# Mutating a nanobody against an Immunity protein 30 domain

The target is an Immunity protein 30 domain-containing protein from Eubacteriales.

Target sequence: MTNFKELKNKIKHGDFQFVYDELKKSDFEYTLENIEKEFSSVDNRDMFCYLLYVVSNENTPKHTILLCDYLMYSGTFFYNRETVIKYLLDNCLVKSGNDITLIEWILSMYEYNPDSPYNEKEIANFNCIYDSLK

Starting nanobody, numbered sequentially along the chain: QVQLQESGGGLVQAGGSLRLSCAASRSVSIFSALNWYRQPPGMQRELVATITRRGSTDYADSVKGRFTISRDRARNTVYLQMNSLKPEDTGVYYCNAELKPLFGPDALNYWGQGTQVTVSS

Backbone model:
């Protein structure tokens, strides 16, 4: 069982590699289910730095989703976040060969928030790609 | 917009079985959770079964061991298999989809129109 109290303290003190290594031992999907619940008390600046560290260490669709979801929905306002989010997602789509998990998240983001960084034509294209992969 | 359509309800004798279906207009994979609720006559709507994006399931105590929630990602459909039905299972059954970001506290909820299940003694 993961000791989230210890991990939050490590994030506060900048021990990001420790936290990354401990969470990597755990099922990553388990971490996604608990990330908001367990880390909600972490200072937003520390959390952003940790998530950036994670993407820098392992630039996978799941890690990219984690950072982009944080930028979009954490309650911390970044007026130009859509540009960064689009850049991160577009690069990850190319690197991952249109990973199905990433496309699913993009489609869910668009459905949830009409201020998506993608327009209707881009979303229609993602739906077409998604249908071909199912 | 997300649309959910339930089917499979009807009249059944106690001890019998029914399978409810819920067709979604979007991939069922984009939702954080898919749920079945029911509203017994004159009562509040209650959660019956949940399946999360990862496939973890949970059930109300009153239906454990008798009901099974499942999904077919290819058909964008959620199912509720109801076995050993009892008169107290009578009610309107609703399909529900939750859409929640990882870092946001608020979920959007989408509801079907409901399908009537009547269990006679």
């Amino acid at each position: 069982m993961t000791n989230f109290k210890e991990l939050k303290n490590k994030i506060k003190h900048g021990d990001f590699q420790f936290v990354y290594d401990e969470l990597k031992k755990s099922d990553f999907e388990y971490t996604l289910e608990n990330i908001e619940k367990e880390f909600s008390s972490v200072d937003n600046r520390d959390m952003f730095c940790y998530l950036l560290y994670v993407v820098s260490n392992e630039n996978t669709p799941k890690h990219t989703i984690l950072l982009c979801d944080y930028l979009m929905y954490s309650g911390t306002f970044f007026y130009n976040r859509e540009t960064v989010i689009k850049y991160l997602l577009d690069n990850c789509l190319v690197k991952s060969g249109n990973d199905i998990t990433l496309i699913e998240w993009i489609l869910s983001m668009y459905e949830y928030n009409p201020d998506s960084p993608y327009n209707e034509k881009e979303i229609a294209n993602f739906n077409c790609i998604y249908d071909s992969l199912k | 917009q997300v649309q959910l359509q339930e089917s499979g309800g009807g009249l059944v004798q106690a001890g019998g079985s029914l399978r409810l279906s819920c067709a979604a207009s979007r991939s069922v994979s984009i939702f954080s959770a898919l749920n079945w609720y029911r509203q017994p006559p004159g009562m509040q709507r209650e959660l019956v079964a949940t399946i999360t994006r990862r496939g973890s399931t949970d059930y109300a105590d009153s239906v454990k061991g008798r009901f099974t929630i499942s999904r077919d990602r290819a058909r964008n459909t959620v199912y509720l298999q109801m076995n050993s039905l009892k008169p107290e299972d009578t009610g309107v059954y609703y399909c529900n989809a939750e859409l929640k970001p990882l870092f946001g506290p608020d979920a959007l909820n989408y509801w079907g129109q409901g399908t009537q299940v009547t269990v006679s003694s």

All structures and binding changes here are computed, and none has been confirmed by measurement.

## Step 1: L99S + L108R

Our model estimates that L99S + L108R weakens binding relative to the starting design, our first reference. Both leucines sit in CDR3 and rest on target Tyr112, with Leu99 also touching Ser108 and Glu111. The variant has no reliable pose. Polar replacements may suit this patch poorly, though neither mutation can be blamed alone.

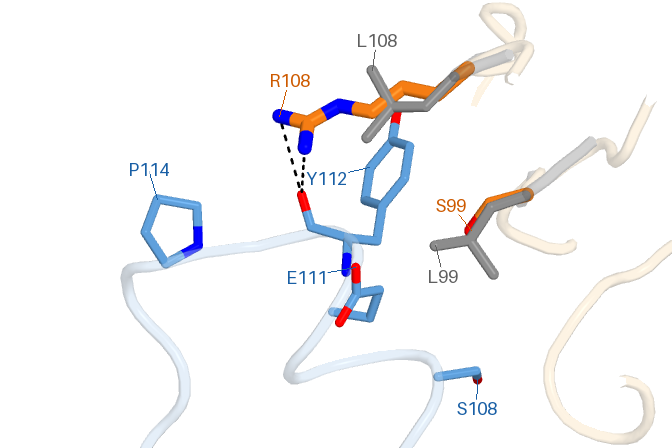
L99S + L108R near target Ser108, Glu111 and Tyr112, with old side chains gray, new ones orange and target residues blue. These views use one predicted model apiece and draw its polar contacts as dashes; the text follows the consensus of the predictions, so the two can differ.

## Step 2: T52A

With T52A, predicted binding holds steady. Thr52 in CDR2 only grazes target Glu33, and alanine makes no lasting contact, so there seems little to lose. The reference stays.

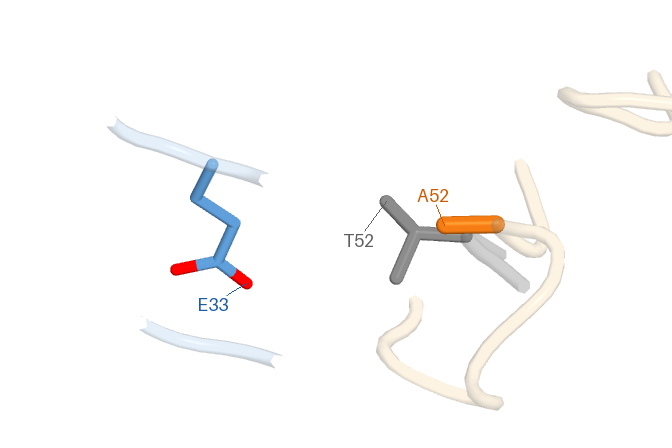
T52A beside target Glu33.

## Step 3: S29N + L102F

Modelled binding after S29N + L102F is on par with the reference. In CDR1, Asn29 keeps serine's hydrogen bond to target Glu104 but not its packing. In CDR3, Phe102 preserves leucine's contacts with target Leu32 and Asp69 and adds Ile65. Neither mutation is carried forward.

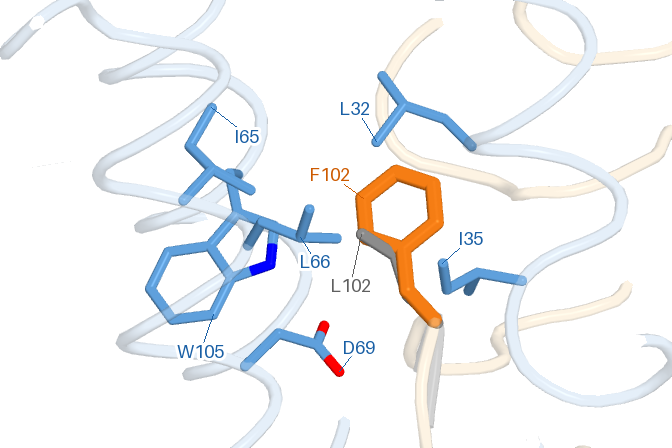
L102F among target Leu32, Ile65 and Asp69.

## Step 4: L99V

L99V seems to hurt predicted binding. Leu99 lies against target Ser108, Glu111 and Tyr112, whereas the valine variant cannot be placed with confidence. Valine is also hydrophobic, so leucine's reach and shape probably matter.

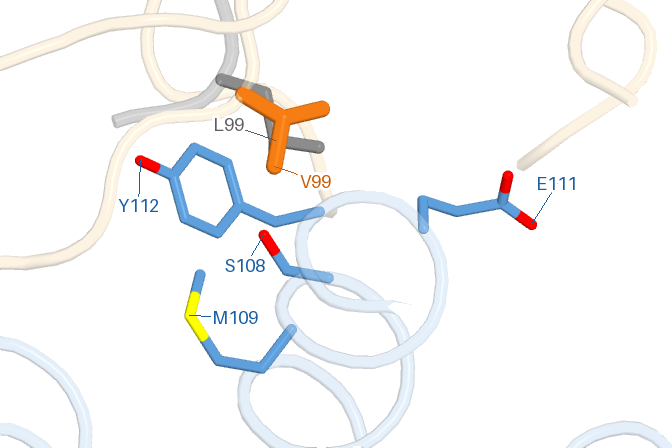
L99V near target Ser108, Glu111 and Tyr112.

## Step 5: F103I

The model estimates that F103I sharply reduces binding. Phe103 in CDR3 nestles among target Ile35, Met47, Leu66, Asp69, Tyr70 and Ser74, and its backbone hydrogen-bonds to Asp69. Isoleucine yields no dependable pose, perhaps because it cannot fill the space of a flat aromatic ring.

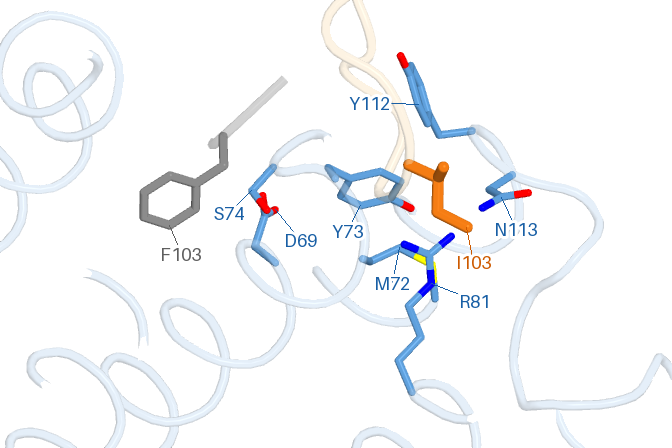
F103I laid onto the reference pose, near target Asp69, Tyr73 and Ser74.

## Step 6: P101I

Under P101I, predicted binding falls far below the reference. Pro101 in CDR3 touches target Tyr73 and Tyr112, and without it the pose becomes uncertain. Proline sits well against aromatic rings and restricts the backbone, so it may supply both fit and loop shape.

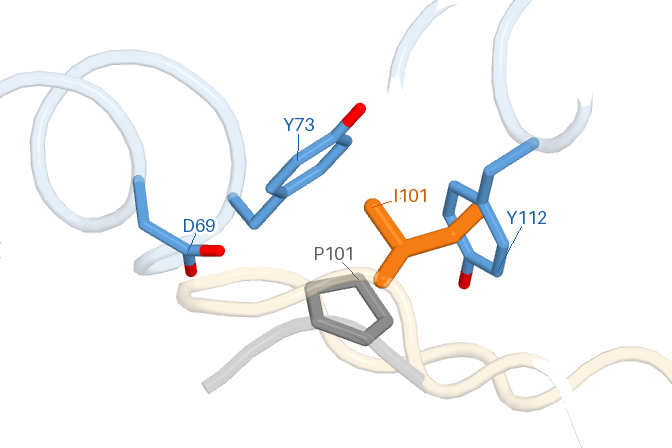
P101I laid onto the reference pose, near target Tyr73 and Tyr112.

## Step 7: S29Y

Computed binding after S29Y is far better than that of the reference. Tyr29 gives up serine's hydrogen bond to target Glu104 but still leans on that residue. Binder Ile30 now touches Glu104 too, while framework Arg73 gains a salt bridge to it and a contact with target Ile100. The benefit may come from these neighbors settling in around the larger ring. This variant becomes the reference.

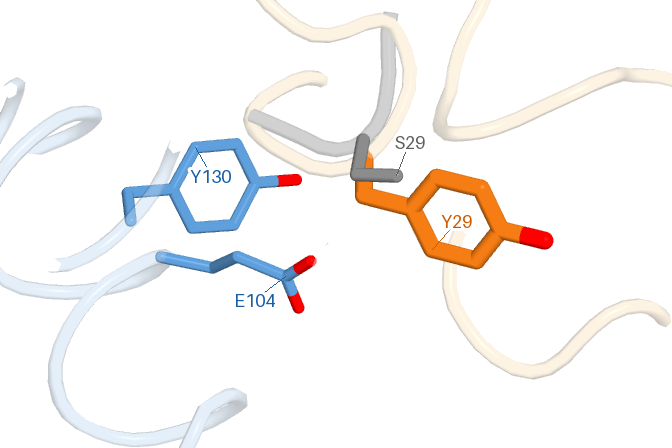
S29Y with target Glu104 and Tyr130.

## Step 8: R26L

R26L appears to hurt modelled binding. Arg26 in CDR1 forms a salt bridge with target Glu111, which uncharged leucine can only touch. Binder Ile30 also loses Glu111, and Phe103 loses target Met47 and Ser74. The charge pair seems worth keeping.

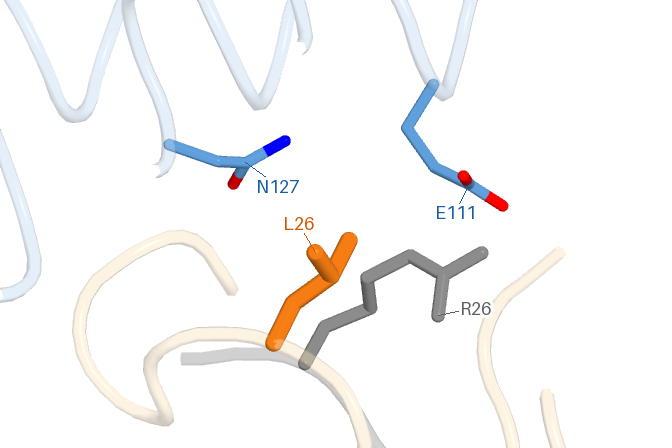
R26L near target Glu111 and Asn127.

## Step 9: G104A + D106L

Our model estimates that G104A + D106L improves binding. In CDR3, Gly104 only brushes the target, whereas alanine rests against target Tyr73 and Tyr112. Leu106 keeps the backbone hydrogen bond that aspartate made to Tyr112. Binder Leu102 trades packing on target Asp69 for Glu36, and Phe103 loses Met47.

The added methyl may fill a gap, and removing a negative charge may suit this acidic surface, but the two effects cannot be separated. Both mutations join the reference.

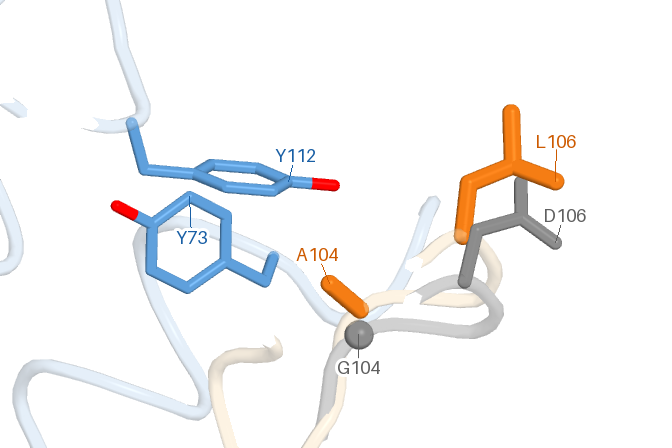
G104A + D106L beside target Tyr73 and Tyr112.

## Step 10: S27Y

With S27Y, predicted binding slips below the reference. Ser27 in CDR1 touches and hydrogen-bonds to target Tyr130. Tyrosine spreads across target Leu107, Tyr130, Asp131 and Lys134, and hydrogen-bonds to Asp131 instead. The original bond may be worth more, but the contacts do not clearly explain the decline.

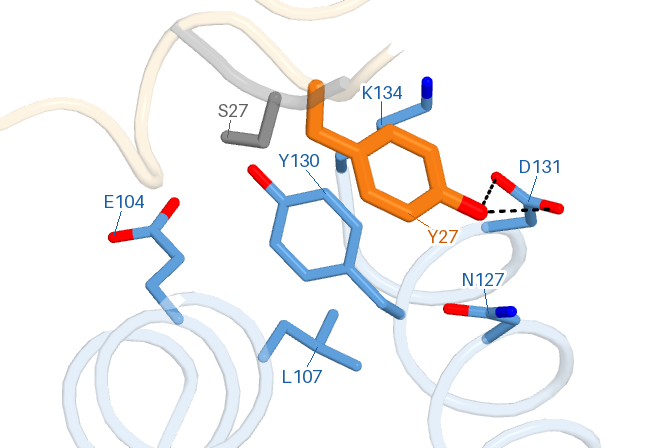
S27Y among target Leu107, Tyr130, Asp131 and Lys134.

## Step 11: P101F

Modelled binding after P101F is far worse than that of the reference. Phenylalanine keeps proline's contacts with target Tyr73 and Tyr112 and adds Asp69, Trp105, Ser108 and Met109, while binder Ile30 loses target Glu111. Touching more of the target apparently cannot make up for proline's shape.

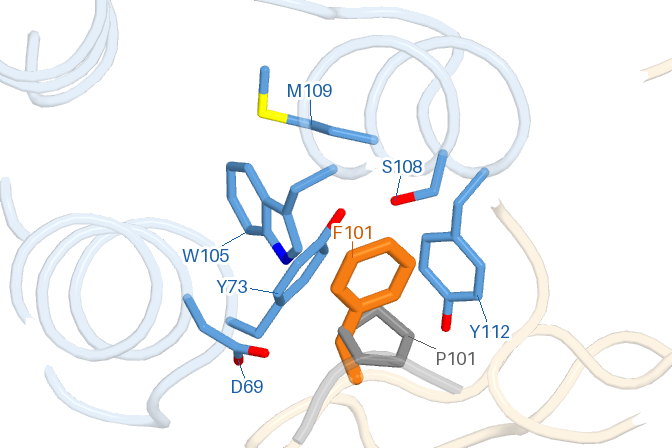
P101F among target Tyr73, Trp105, Met109 and Tyr112.

## Step 12: F103D

F103D looks very damaging to predicted binding. In the current reference, the Phe103 ring contacts target Ile35, Glu36, Leu66, Asp69, Tyr70, Tyr73 and Ser74. Aspartate gives no trustworthy pose. Like isoleucine it lacks the ring, and its negative charge is probably unwelcome near the target's acidic side chains.

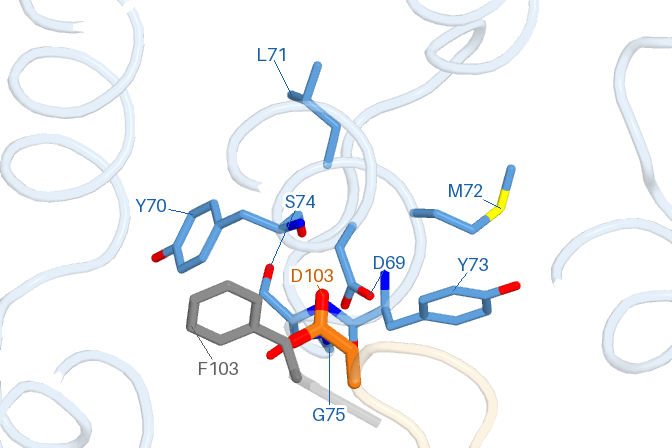
F103D laid onto the reference pose, near target Asp69, Tyr70 and Tyr73.

## Step 13: I30V

The model estimates that I30V greatly diminishes binding. Ile30 in CDR1 lies along a target helix, touching Glu104, Leu107, Ser108 and Glu111. Valine, one carbon smaller, keeps only Glu104 and Ser108, which suggests that this spot needs isoleucine's full length.

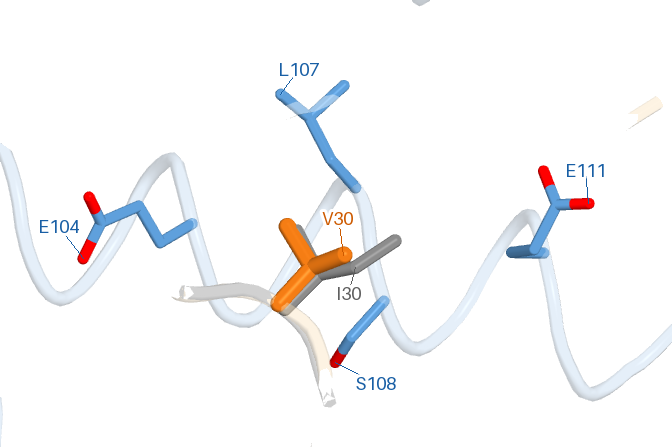
I30V against target Glu104, Leu107, Ser108 and Glu111.

## Step 14: P101Y + P105S

With P101Y + P105S, computed binding drops steeply. Tyr101 keeps target Tyr73 and Tyr112, reaches Asp69, Trp105 and Ser108, and hydrogen-bonds to Ser108 and the Met109 backbone. Binder Pro105 only skims Tyr73, and serine there makes no stable contact. Removing both prolines may loosen CDR3, though their separate costs are unknown.

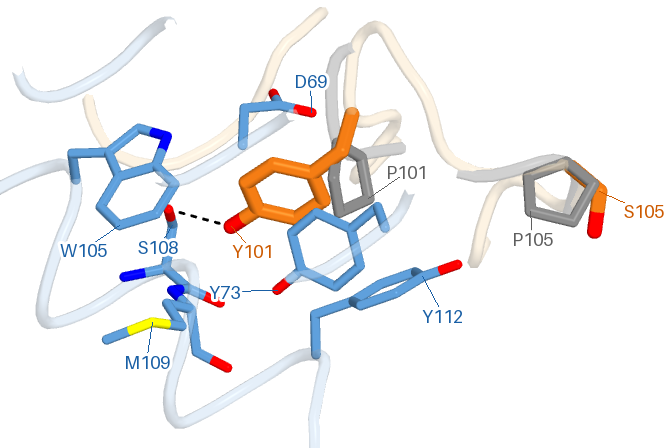
P101Y + P105S near target Tyr73, Ser108, Met109 and Tyr112.

## Step 15: P101T

Predicted binding after P101T is far below that of the reference. Proline's fit against target Tyr73 and Tyr112 gives way to an uncertain pose. Threonine is similar in size, so excess bulk is unlikely to be the whole problem at this position.

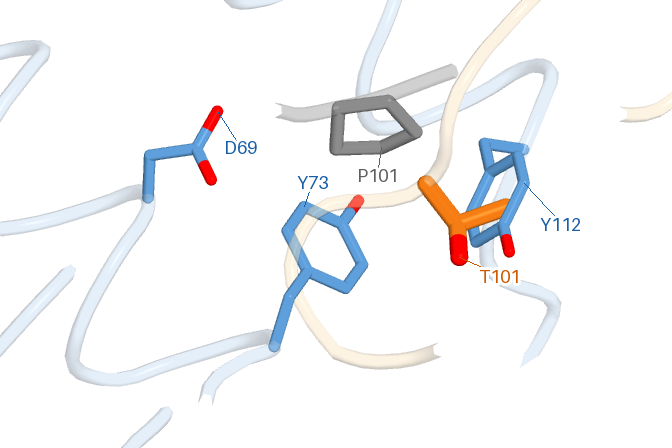
P101T laid onto the reference pose, near target Asp69, Tyr73 and Tyr112.

## Step 16: R54W

R54W seems to help modelled binding. Arg54 in CDR2 makes salt bridges to target Asp27 and Glu33 in the starting design, but in the current reference it merely touches Glu29. Tryptophan covers target Phe28, Glu29, Leu32, Lys62 and Thr101, and binder Thr52 gains a hydrogen bond to Glu29. The broad ring probably makes better use of this partly hydrophobic patch. This variant becomes the reference.

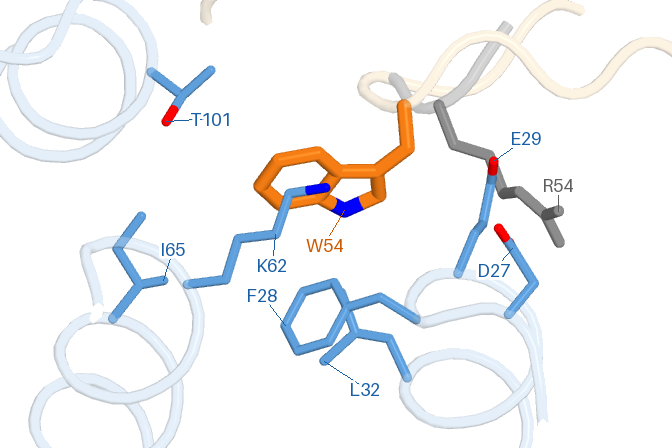
R54W among target Phe28, Glu29, Leu32, Lys62 and Thr101.

## Step 17: L102R

Our model estimates that L102R severely weakens binding. Leu102 sits against target Leu32 and Glu36, with its backbone hydrogen-bonded to Asp69. Arginine gives no convincing pose despite the nearby acids. Since phenylalanine was tolerated in step 3, the position seems to prefer a hydrophobic side chain.

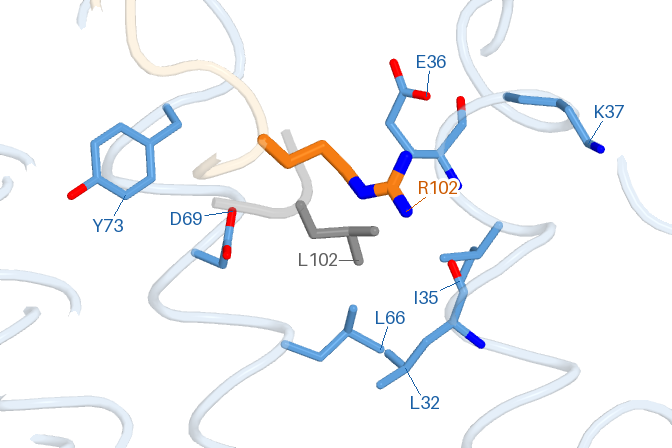
L102R laid onto the reference pose, near target Leu32, Glu36 and Asp69.

## Step 18: P101R + L106Y

Under P101R + L106Y, predicted binding deteriorates sharply. Arg101 loses proline's contact with target Tyr112 and only grazes Tyr73, while Tyr106 loses leucine's backbone bond to Tyr112. Binder Leu99 leaves target Ser108, and Leu102 and Phe103 both lose their backbone bonds to Asp69. This fits the other Pro101 replacements, although L106Y may contribute.

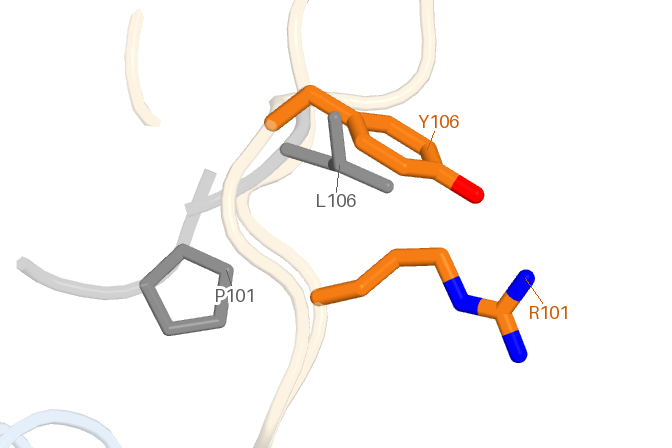
P101R + L106Y, with the old binder laid onto the new pose and no target residue close enough to draw.

## What this target wants

The best design carries S29Y + R54W + G104A + D106L. Its modelled interface is confident, and it is predicted to bind far better than the start.

Final nanobody: QVQLQESGGGLVQAGGSLRLSCAASRSVYIFSALNWYRQPPGMQRELVATITRWGSTDYADSVKGRFTISRDRARNTVYLQMNSLKPEDTGVYYCNAELKPLFAPLALNYWGQGTQVTVSS

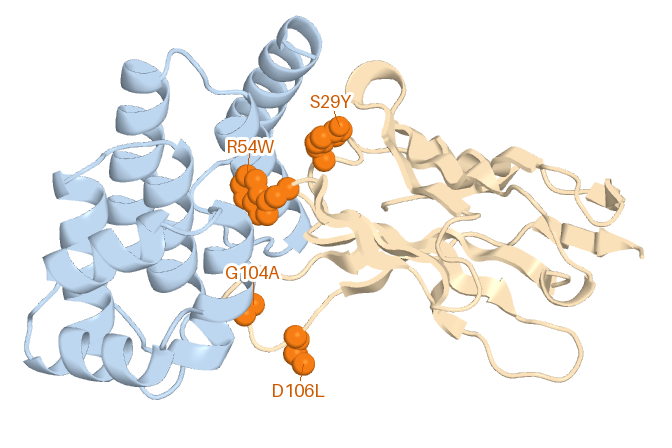
The whole final complex, with the target pale blue, the binder pale orange and side chains that differ from the start as orange spheres.

In CDR3, the predictions favor leucine at 99, proline at 101 against the target's tyrosines, a hydrophobic residue at 102 and phenylalanine at 103, with the backbones of the last two bonded to target Asp69. Ala104 and Leu106 are favored as a pair.

In CDR1, they favor a positive Arg26 opposite target Glu111, a small hydrogen-bonding Ser27 at Tyr130, an aromatic Tyr29 at Glu104 and a full-length Ile30. Framework Arg73 adds a salt bridge to Glu104, and in CDR2 the large Trp54 ring suits the patch around target Phe28 and Leu32.

The predictions argue against replacing binder Pro101, shortening Leu99 or Ile30, removing the Phe103 ring or the Arg26 charge, and putting charged residues at 102 or 103. Extra contacts are no guarantee either: larger rings at 27 and 101 touch more of the target yet are predicted to bind less well.